# Side-chain swaps in a minibinder against bacterial 5'-deoxynucleotidase

Target, bacterial 5'-deoxynucleotidase: MTNLYKKITHFVFELSNLKKFKHCGTKFAGIKDPDSLAEHALRASQIAYILAKLEEADIGKCILMTLTHDNGEIRVGDQHKISRRYFDIKPFEHKAFADQTRNLPRKIGRPLVELHQEFEDQKTLESHIARDADILETAFQAKEYYDNGYKTAKLWIESVKKQLKTTSAKKILKEMEKTHFTEWLTS

Starting minibinder: SEEFEFLEEFLRIAREQVASGEPFDIDFQVATYQMLLDEGYAPPSSVDEVKAVFADDPERAGKFDRFQ

Folding the sequences together gives this model.
């Protein structure tokens, strides 16, 4: 009746949609060639690893929280910020993630739901690192736009600067601001 | 005033871009203004002020109509 591996297979196929949905701020605003959710998550989770090492935090938690934080958006979408004046989508996004992971064996799915809740609660160092990695990734995107002549991208960077919590993320952002996005090509 | 620093900086940059006569991507300006609204850095009533910056080009100004 219930097939464990069929449920895992459904979960894995659903993940394909991370490649198909655009990161909200860029998709809704019509920015040319916006990142998918998958592209954002890939770089953000690598930033989370670096921050976790620098802050001496639980690496596995930080990577997993960041990697999976947007999975619920497959079902509920990413909320346009103006709509937040009328309702808060975050509880529904968490519920969607919980529903997605319910298809996994309990030993696999339950820790992911707990980490997603920890990310939403923002009460631990690891959750602050994961949030910082998430928004720092968008600041790097904005810096790439800025260096390509999109001058108002500066305001995206300044917005992230106001939100960062960890010392390591703040230091990385400061160095990013002084670094042309192509400088790595000569390293 | 400091309450809407981000809006004032957006307007300053946008006016400079228009005055320069150099090409720029209006869709990126629209995305940036959307972010200001989303974060509470600009009041919704500011849309007319933003459109006025682009008034010499009705196509560009019209891109902001969705915020009215």
């Amino acid at each position: 009746m219930t097939n464990l591996y069929k449920k895992i297979t459904h979960f894995v196929f659903e993940l394909s949609n991370l490649k198909k949905f655009k990161h909200c701020g860029t998709k809704f605003a019509g920015i040319k060639d916006p990142d998918s959710l998958a592209e954002h998550a890939l770089r953000a989770s690598q930033i989370a690893y670096i921050l976790a090492k620098l802050e001496e935090a639980d690496i596995g938690k930080c990577i997993l929280m960041t990697l999976t934080h947007d999975n619920g958006e497959i079902r509920v979408g990413d909320q346009h910020k103006i709509s937040r004046r009328y309702f808060d989508i975050k509880p529904f996004e968490h519920k969607a993630f919980a529903d997605q992971t319910r298809n996994l064996p309990r030993k696999i799915g339950r820790p992911l739901v707990e980490l997603h809740q920890e990310f939403e609660d923002q009460k631990t160092l690891e959750s602050h690192i994961a949030r910082d990695a998430d928004i720092l990734e968008t600041a790097f995107q904005a810096k790439e736009y800025y260096d390509n002549g999109y001058k108002t991208a500066k305001l995206w960077i300044e917005s992230v600067k106001k939100q960062l919590k960890t010392t390591s993320a703040k230091k990385i952002l400061k160095e990013m601001e002084k670094t042309h996005f192509t400088e790595w090509l000569t390293s | 005033s400091e309450e809407f620093e981000f809006l004032e900086e957006f307007l300053r940059i946008a006016r400079e871009q228009v005055a320069s006569g150099e090409p720029f991507d209006i869709d990126f300006q629209v995305a940036t203004y959307q972010m200001l609204l989303d974060e509470g850095y600009a009041p919704p009533s500011s849309v007319d002020e933003v459109k006025a910056v682009f008034a010499d080009d009705p196509e560009r100004a019209g891109k902001f109509d969705r915020f009215q």

Every structure and outcome here was computationally predicted, and none has been tested by experiment.

## Methionine at 6 and 39

With methionine in place of both Phe6 and Glu39, the binder was predicted to bind better and became the current lead. In its first helix, Met6 kept the ring's contacts with target Glu158, Ser159 and Lys162 and added Leu155, perhaps because a flexible chain fitted more closely. Position 39, in the second helix, still only grazed the target, while binder Gln29 gained contact with target Thr152. Neither swap could be credited alone.

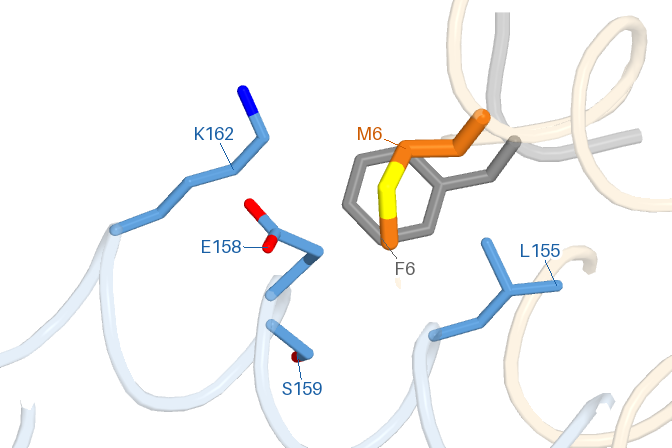
Methionine (orange) in place of Phe6 (gray), with target Leu155, Glu158, Ser159 and Lys162 (blue). These views use one predicted model apiece and draw its polar contacts as dashes; the discussion ignores those that don't recur across predictions.

## Aspartate at 17, glutamine at 32

Aspartate in place of Gln17 and glutamine in place of Thr32 sharply decreased predicted affinity. The variant could not be placed reliably on the target. Binder Gln17 had been peripheral, but Thr32, in the second helix, had hydrogen-bonded to target Thr152 and Trp156 and rested against Leu155. Glutamine may have been too long to reproduce that arrangement.

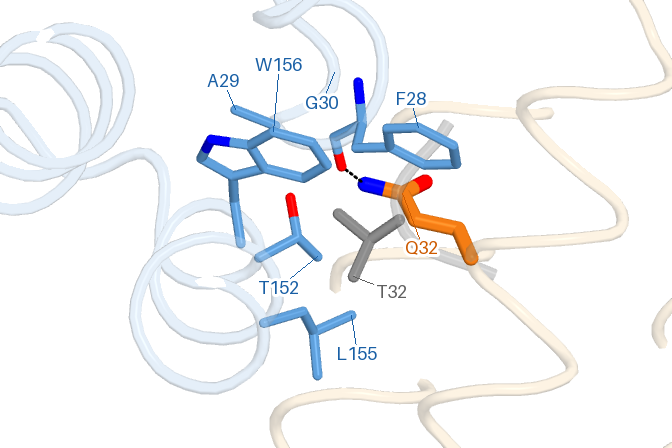
Glutamine in place of Thr32, with target Thr152, Leu155 and Trp156.

## Glutamate at 17, tyrosine at 29, alanine at 59

A variant with glutamate in place of Gln17, tyrosine in place of Gln29 and alanine in place of Glu59 scored above the current lead and replaced it. Binder Tyr29 lost glutamine's hydrogen bond to target Thr152 but stayed against it, and binder Ile13 gained contact with target Lys154. Glu17 only brushed target Lys151, though their opposite charges may have helped, and Ala59 made no lasting contact. The contacts did not single out a cause.

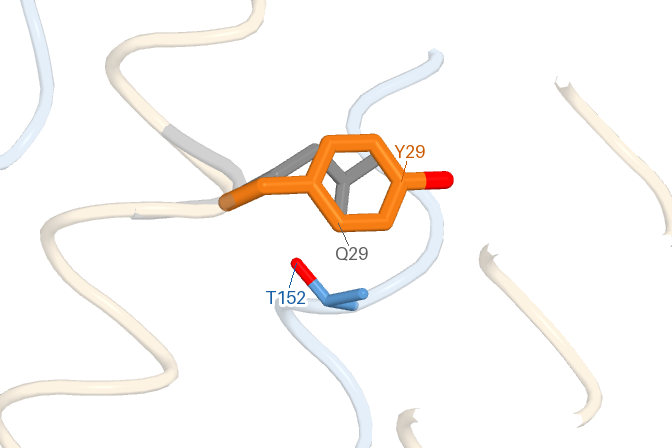
Tyrosine in place of Gln29, with target Thr152.

## Valine at 17 and 28

Valine in place of both Glu17 and Phe28 was predicted to diminish binding greatly. No dependable binding mode emerged. The binder's Phe28, in the second helix, had nestled among target Tyr145, Tyr150, Ala153 and Trp156. A short, branched valine probably could not fill this aromatic pocket, although the other swap may have contributed.

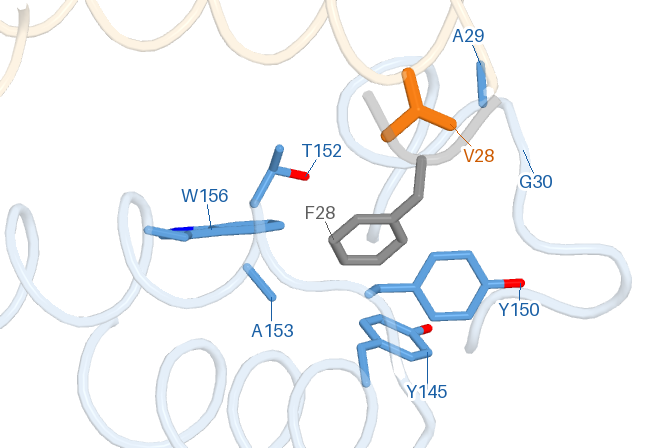
Valine in place of binder Phe28, with target Tyr145, Tyr150, Ala153 and Trp156.

## Isoleucine at 17, leucine at 29, valine at 44

With isoleucine in place of Glu17, leucine in place of Tyr29 and valine in place of Pro44, the binder was predicted to bind worse. Its contacts changed too little to explain why: Leu29 still met target Thr152, Ile17 skimmed target Lys151, and Val44, in the third helix, just reached target Arg85.

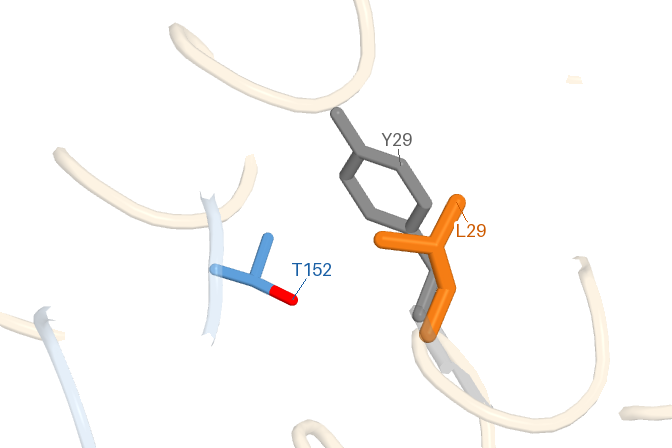
Leucine in place of Tyr29, with target Thr152.

## Alanine at 17, asparagine at 27

Alanine in place of Glu17, paired with asparagine in place of Asp27, scored far below the current lead. The binder's position became uncertain, which the old contacts hardly explained, since Glu17 had only grazed target Lys151, and Asp27 target Ala29 and Gly30. Both swaps removed a negative charge, so electrostatics may have mattered.

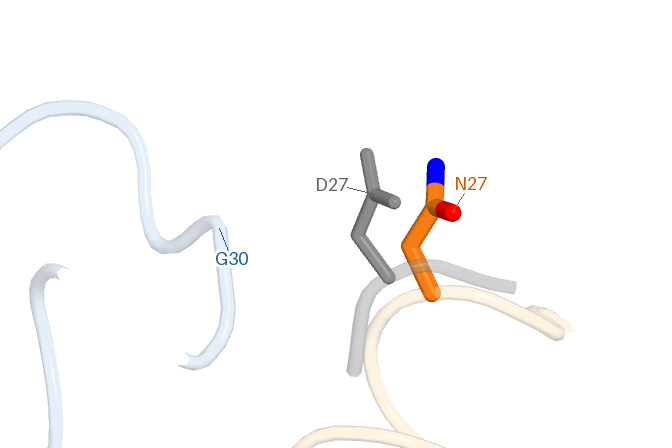
Asparagine in place of Asp27, with target Gly30.

## Glutamine at 39, tyrosine at 67

Glutamine in place of Met39 and tyrosine in place of Phe67 left predicted affinity about the same, and neither was kept. Binder residue 39 remained at the fringe of target Ser159 and Gln163, while residue 67, in the fourth helix, had no stable target contact. Such outlying positions apparently tolerated added polarity.

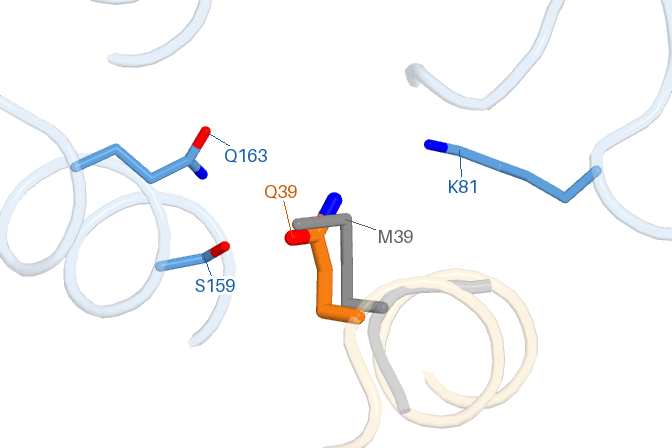
Glutamine in place of Met39, with target Lys81, Ser159 and Gln163.

## Methionine at 28, asparagine at 29, leucine at 35

Combining methionine in place of Phe28, asparagine in place of Tyr29 and leucine in place of Met35 gave a variant predicted to bind far worse. No convincing complex formed. The swaps altered three contact points on the binder's second helix, facing the target's aromatic pocket, its Thr152, and its patch of Leu155, Trp156 and Ser159. Losing two rings and adding a branch plausibly spoiled the fit.

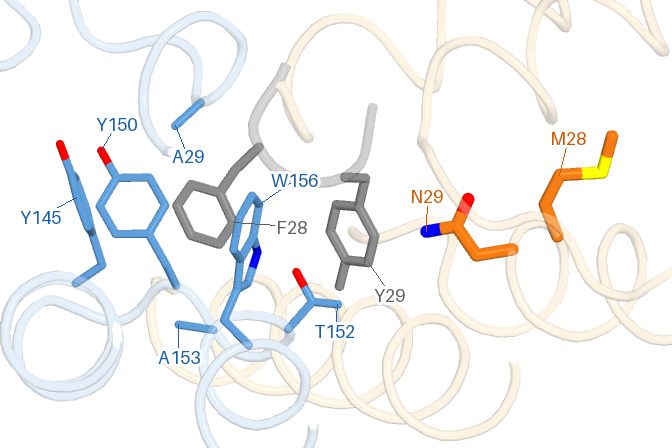
Methionine in place of binder Phe28 and asparagine in place of Tyr29, overlaid on the earlier design's pose, with target Tyr145, Tyr150, Thr152 and Trp156.

## Histidine at 10, leucine at 13

With histidine in place of Phe10 and leucine in place of Ile13, predicted affinity fell steeply. The variant had no well-defined placement. On the binder's first helix, Phe10 had covered target Thr152 and Leu155, and Ile13 had lain against target Lys151, Thr152 and Lys154. Histidine is more polar than phenylalanine and leucine branches differently from isoleucine, so either could have loosened this packing.

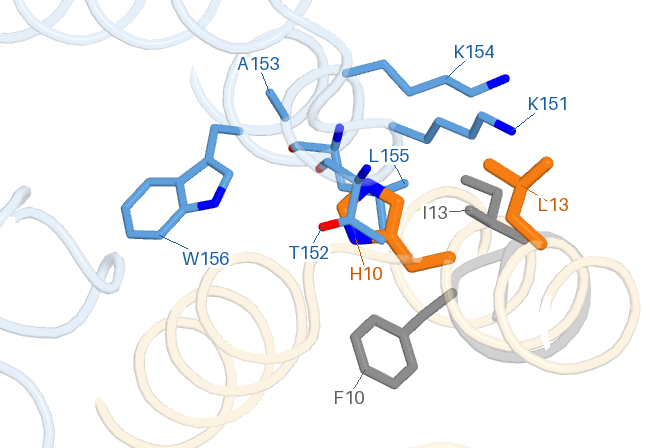
Histidine in place of Phe10 and leucine in place of Ile13, overlaid on the earlier design's pose, with target Lys151, Thr152, Lys154 and Leu155.

## Isoleucine at 6, aspartate at 17, valine at 37

Isoleucine in place of Met6, aspartate in place of Glu17 and valine in place of Leu37 together scored far below the current lead. The docking was unreliable. Binder Met6 had stretched from target Leu155 to Lys162, a reach isoleucine may have lacked, whereas Leu37 had made no persistent contact. All three new residues also favor helices less than those they replaced.

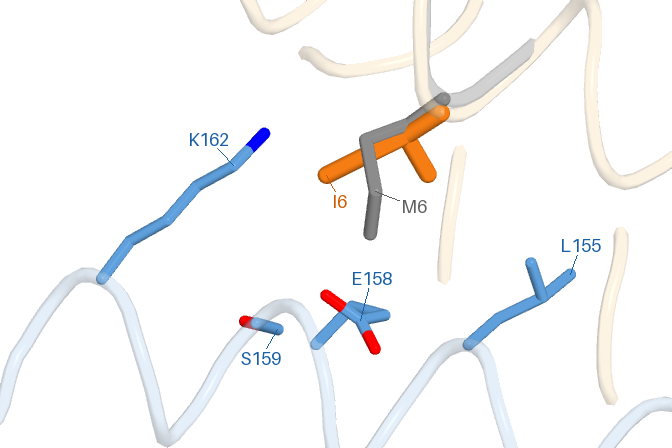
Isoleucine in place of Met6, with target Leu155, Glu158, Ser159 and Lys162.

## Methionine at 17, leucine at 27

Methionine in place of Glu17 and leucine in place of Asp27 were predicted to diminish binding severely. No trustworthy complex resulted, though both binder positions had made only glancing contact. These greasier replacements fared like alanine and asparagine had, suggesting that at least one of the acids mattered through its charge or by steadying the fold.

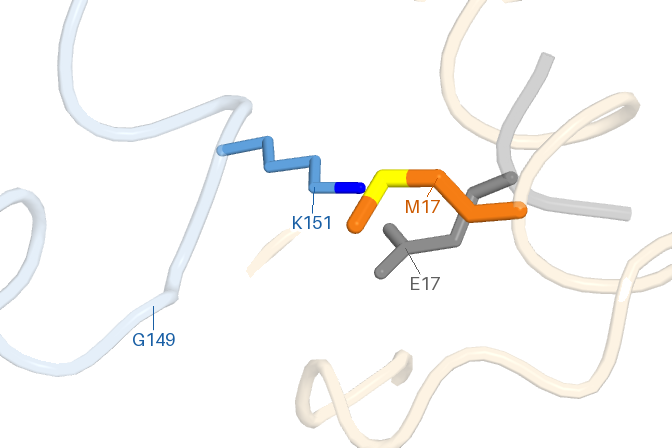
Methionine in place of Glu17, overlaid on the earlier design's pose, with target Gly149 and Lys151.

## Tyrosine at 10, glutamate at 37, lysine at 66

The variant carrying tyrosine in place of Phe10, glutamate in place of Leu37 and lysine in place of Arg66 was predicted to bind much worse. Its orientation was unresolved. Of these binder residues, only Phe10 had consistently touched the target, at Thr152 and Leu155. A hydroxyl may have been unwelcome there, or a charge at 37 may have disturbed the binder itself.

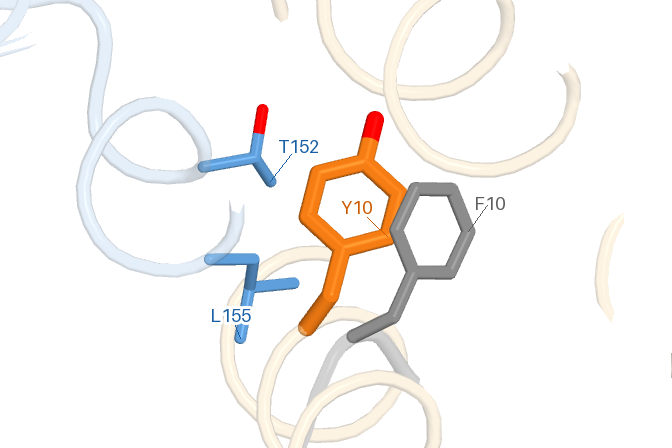
Tyrosine in place of Phe10, overlaid on the earlier design's pose, with target Thr152 and Leu155.

## Tryptophan at 28, lysine at 31, glutamine at 39

Tryptophan in place of Phe28, lysine in place of Ala31 and glutamine in place of Met39 greatly decreased the binder's predicted affinity. The binder shifted. Its Trp28 gained target Gly30, Ile31 and a hydrogen bond to Thr152 but lost Trp156, while its Lys31 met target Gly30 and its Gln39 and Met35 met the target's own Phe28. Binder Met6 left target Glu158, Ser159 and Lys162, the last now salt-bridged to binder Glu5. Extra bulk probably displaced the helices, and the new contacts did not compensate.

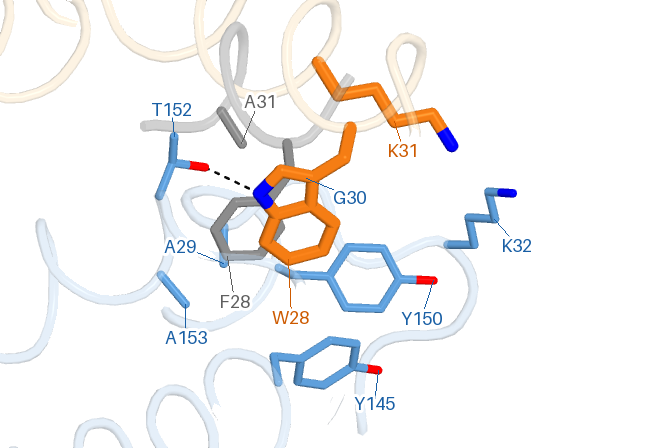
Tryptophan in place of binder Phe28 and lysine in place of Ala31, with target Gly30, Tyr145, Tyr150 and Thr152.

## Isoleucine at 32, phenylalanine at 41, proline at 66

With isoleucine in place of Thr32, phenylalanine in place of Tyr41 and proline in place of Arg66, the binder scored far below the current lead. It found no clear seat on the target. Gone were the hydroxyls of Thr32, which had hydrogen-bonded to target Thr152 and Trp156, and of loop residue Tyr41, which had bonded to target Ser159. Those losses were plausible causes, though proline could also have disrupted the fourth helix.

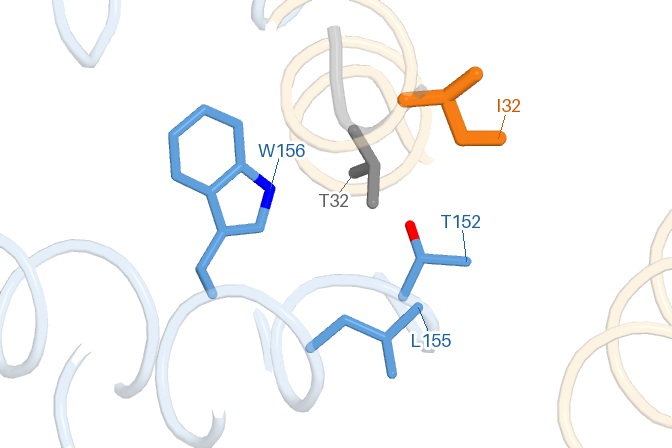
Isoleucine in place of Thr32, overlaid on the earlier design's pose, with target Thr152, Leu155 and Trp156.

## Alanine at 34, glutamine at 66

Alanine in place of Gln34 and glutamine in place of Arg66 made little difference to predicted binding, so the current lead stood. Neither original residue had held a lasting contact. Now Ala34 leaned on target Lys81, Gln66 brushed target Ile82, and binder Asp38 formed a salt bridge with target Arg84. These additions at the rim apparently counted for little.

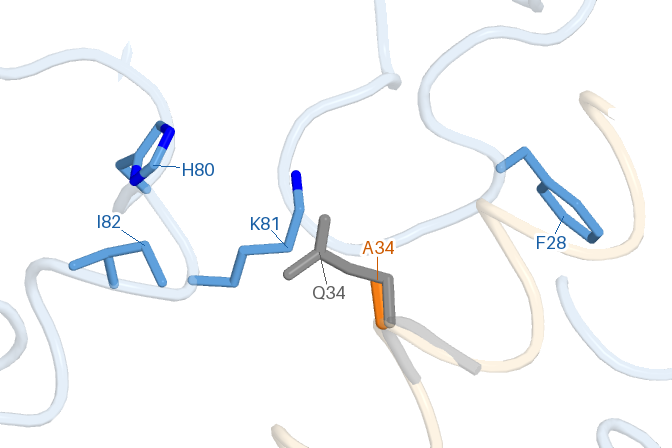
Alanine in place of Gln34, with target His80, Lys81 and Ile82.

## Methionine at 9, alanine at 34 and 44

Methionine in place of Glu9, with alanine in place of both Gln34 and Pro44, was predicted to diminish binding sharply. Binder Glu9 had formed a salt bridge with target Lys154, whereas Met9 lay against target Leu155 and Glu158. Neither alanine engaged the target. The binder moved, and despite some new contacts, its Met6 lost target Lys162 and its Phe28 lost target Tyr145. Since Ala34 had been tolerated before, the missing salt bridge or proline seemed the likelier cause.

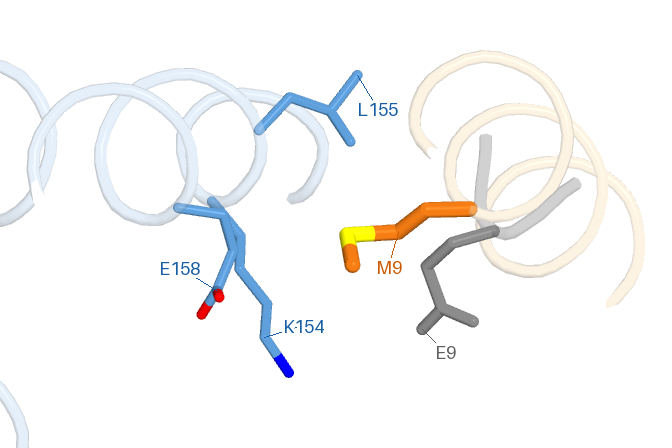
Methionine in place of Glu9, with target Lys154, Leu155 and Glu158.

## Serine at 13 and 37, valine at 31

With serine in place of both Ile13 and Leu37 and valine in place of Ala31, predicted affinity decreased steeply. No reliable arrangement was found. Serine probably could not replace binder Ile13's packing against target Lys151, Thr152 and Lys154. Valine may also have crowded target Phe28, Ala29 and Trp156, which alanine had only skimmed.

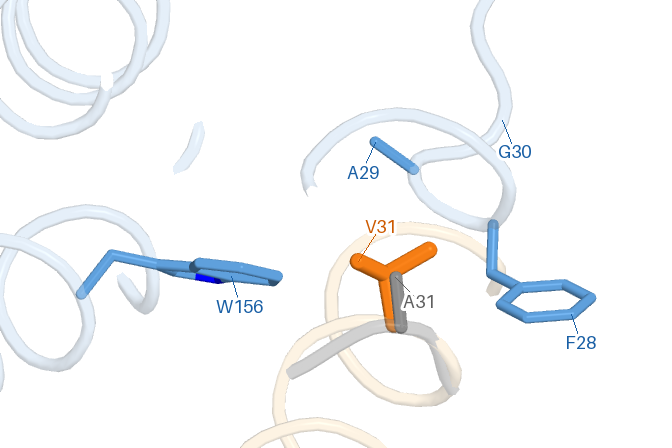
Valine in place of Ala31, overlaid on the earlier design's pose, with target Phe28, Ala29, Gly30 and Trp156.

## Aspartate at 17, tyrosine at 28

A binder with aspartate in place of Glu17 and tyrosine in place of Phe28 was predicted to bind far worse. Its placement was in doubt. Tyrosine's hydroxyl may have fitted poorly among target Tyr145, Tyr150, Ala153 and Trp156. However, every variant containing Asp17 had fared badly, so the ring could not be blamed alone.

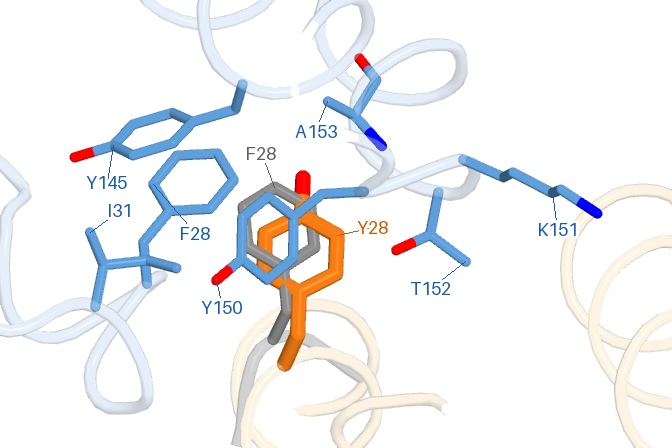
Tyrosine in place of binder Phe28, with target Ile31, Tyr145, Tyr150 and Ala153.

## The overall best design

The best design carried methionine in place of Phe6 and Glu39, glutamate in place of Gln17, tyrosine in place of Gln29 and alanine in place of Glu59. It was predicted to bind far better than the starting minibinder, with a confidently modelled interface.

Final sequence: SEEFEMLEEFLRIAREEVASGEPFDIDFYVATYQMLLDMGYAPPSSVDEVKAVFADDPARAGKFDRFQ

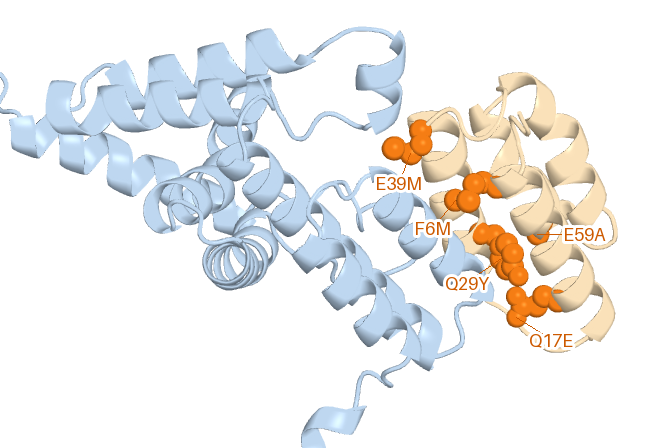
The final complex, with the target pale blue, the binder pale orange and side chains that differ from the start as orange spheres.

## What this target wants from a binder

The predictions favored two binder helices covering the target from Tyr145 to Lys162. On the first, they favored flexible methionine at 6, phenylalanine at 10 and isoleucine at 13, with glutamate at 9 pairing with target Lys154. On the second, they favored phenylalanine at 28 in the aromatic pocket, tyrosine at 29, a small residue at 31 and methionine at 35. Binder Thr32 and Tyr41 supplied hydrogen bonds, and Glu17 and Asp27 appeared worth keeping despite their light contacts.

Because swaps always came in groups, these preferences remain inferences. The predictions argued against resizing binder residue 28, adding polarity at 10 or 28, removing the hydroxyls at 32 and 41, discarding the acids at 9, 17 and 27, or replacing Leu37. Positions 34, 39, 66 and 67 accepted some changes, but extra contacts at the rim brought no predicted gain.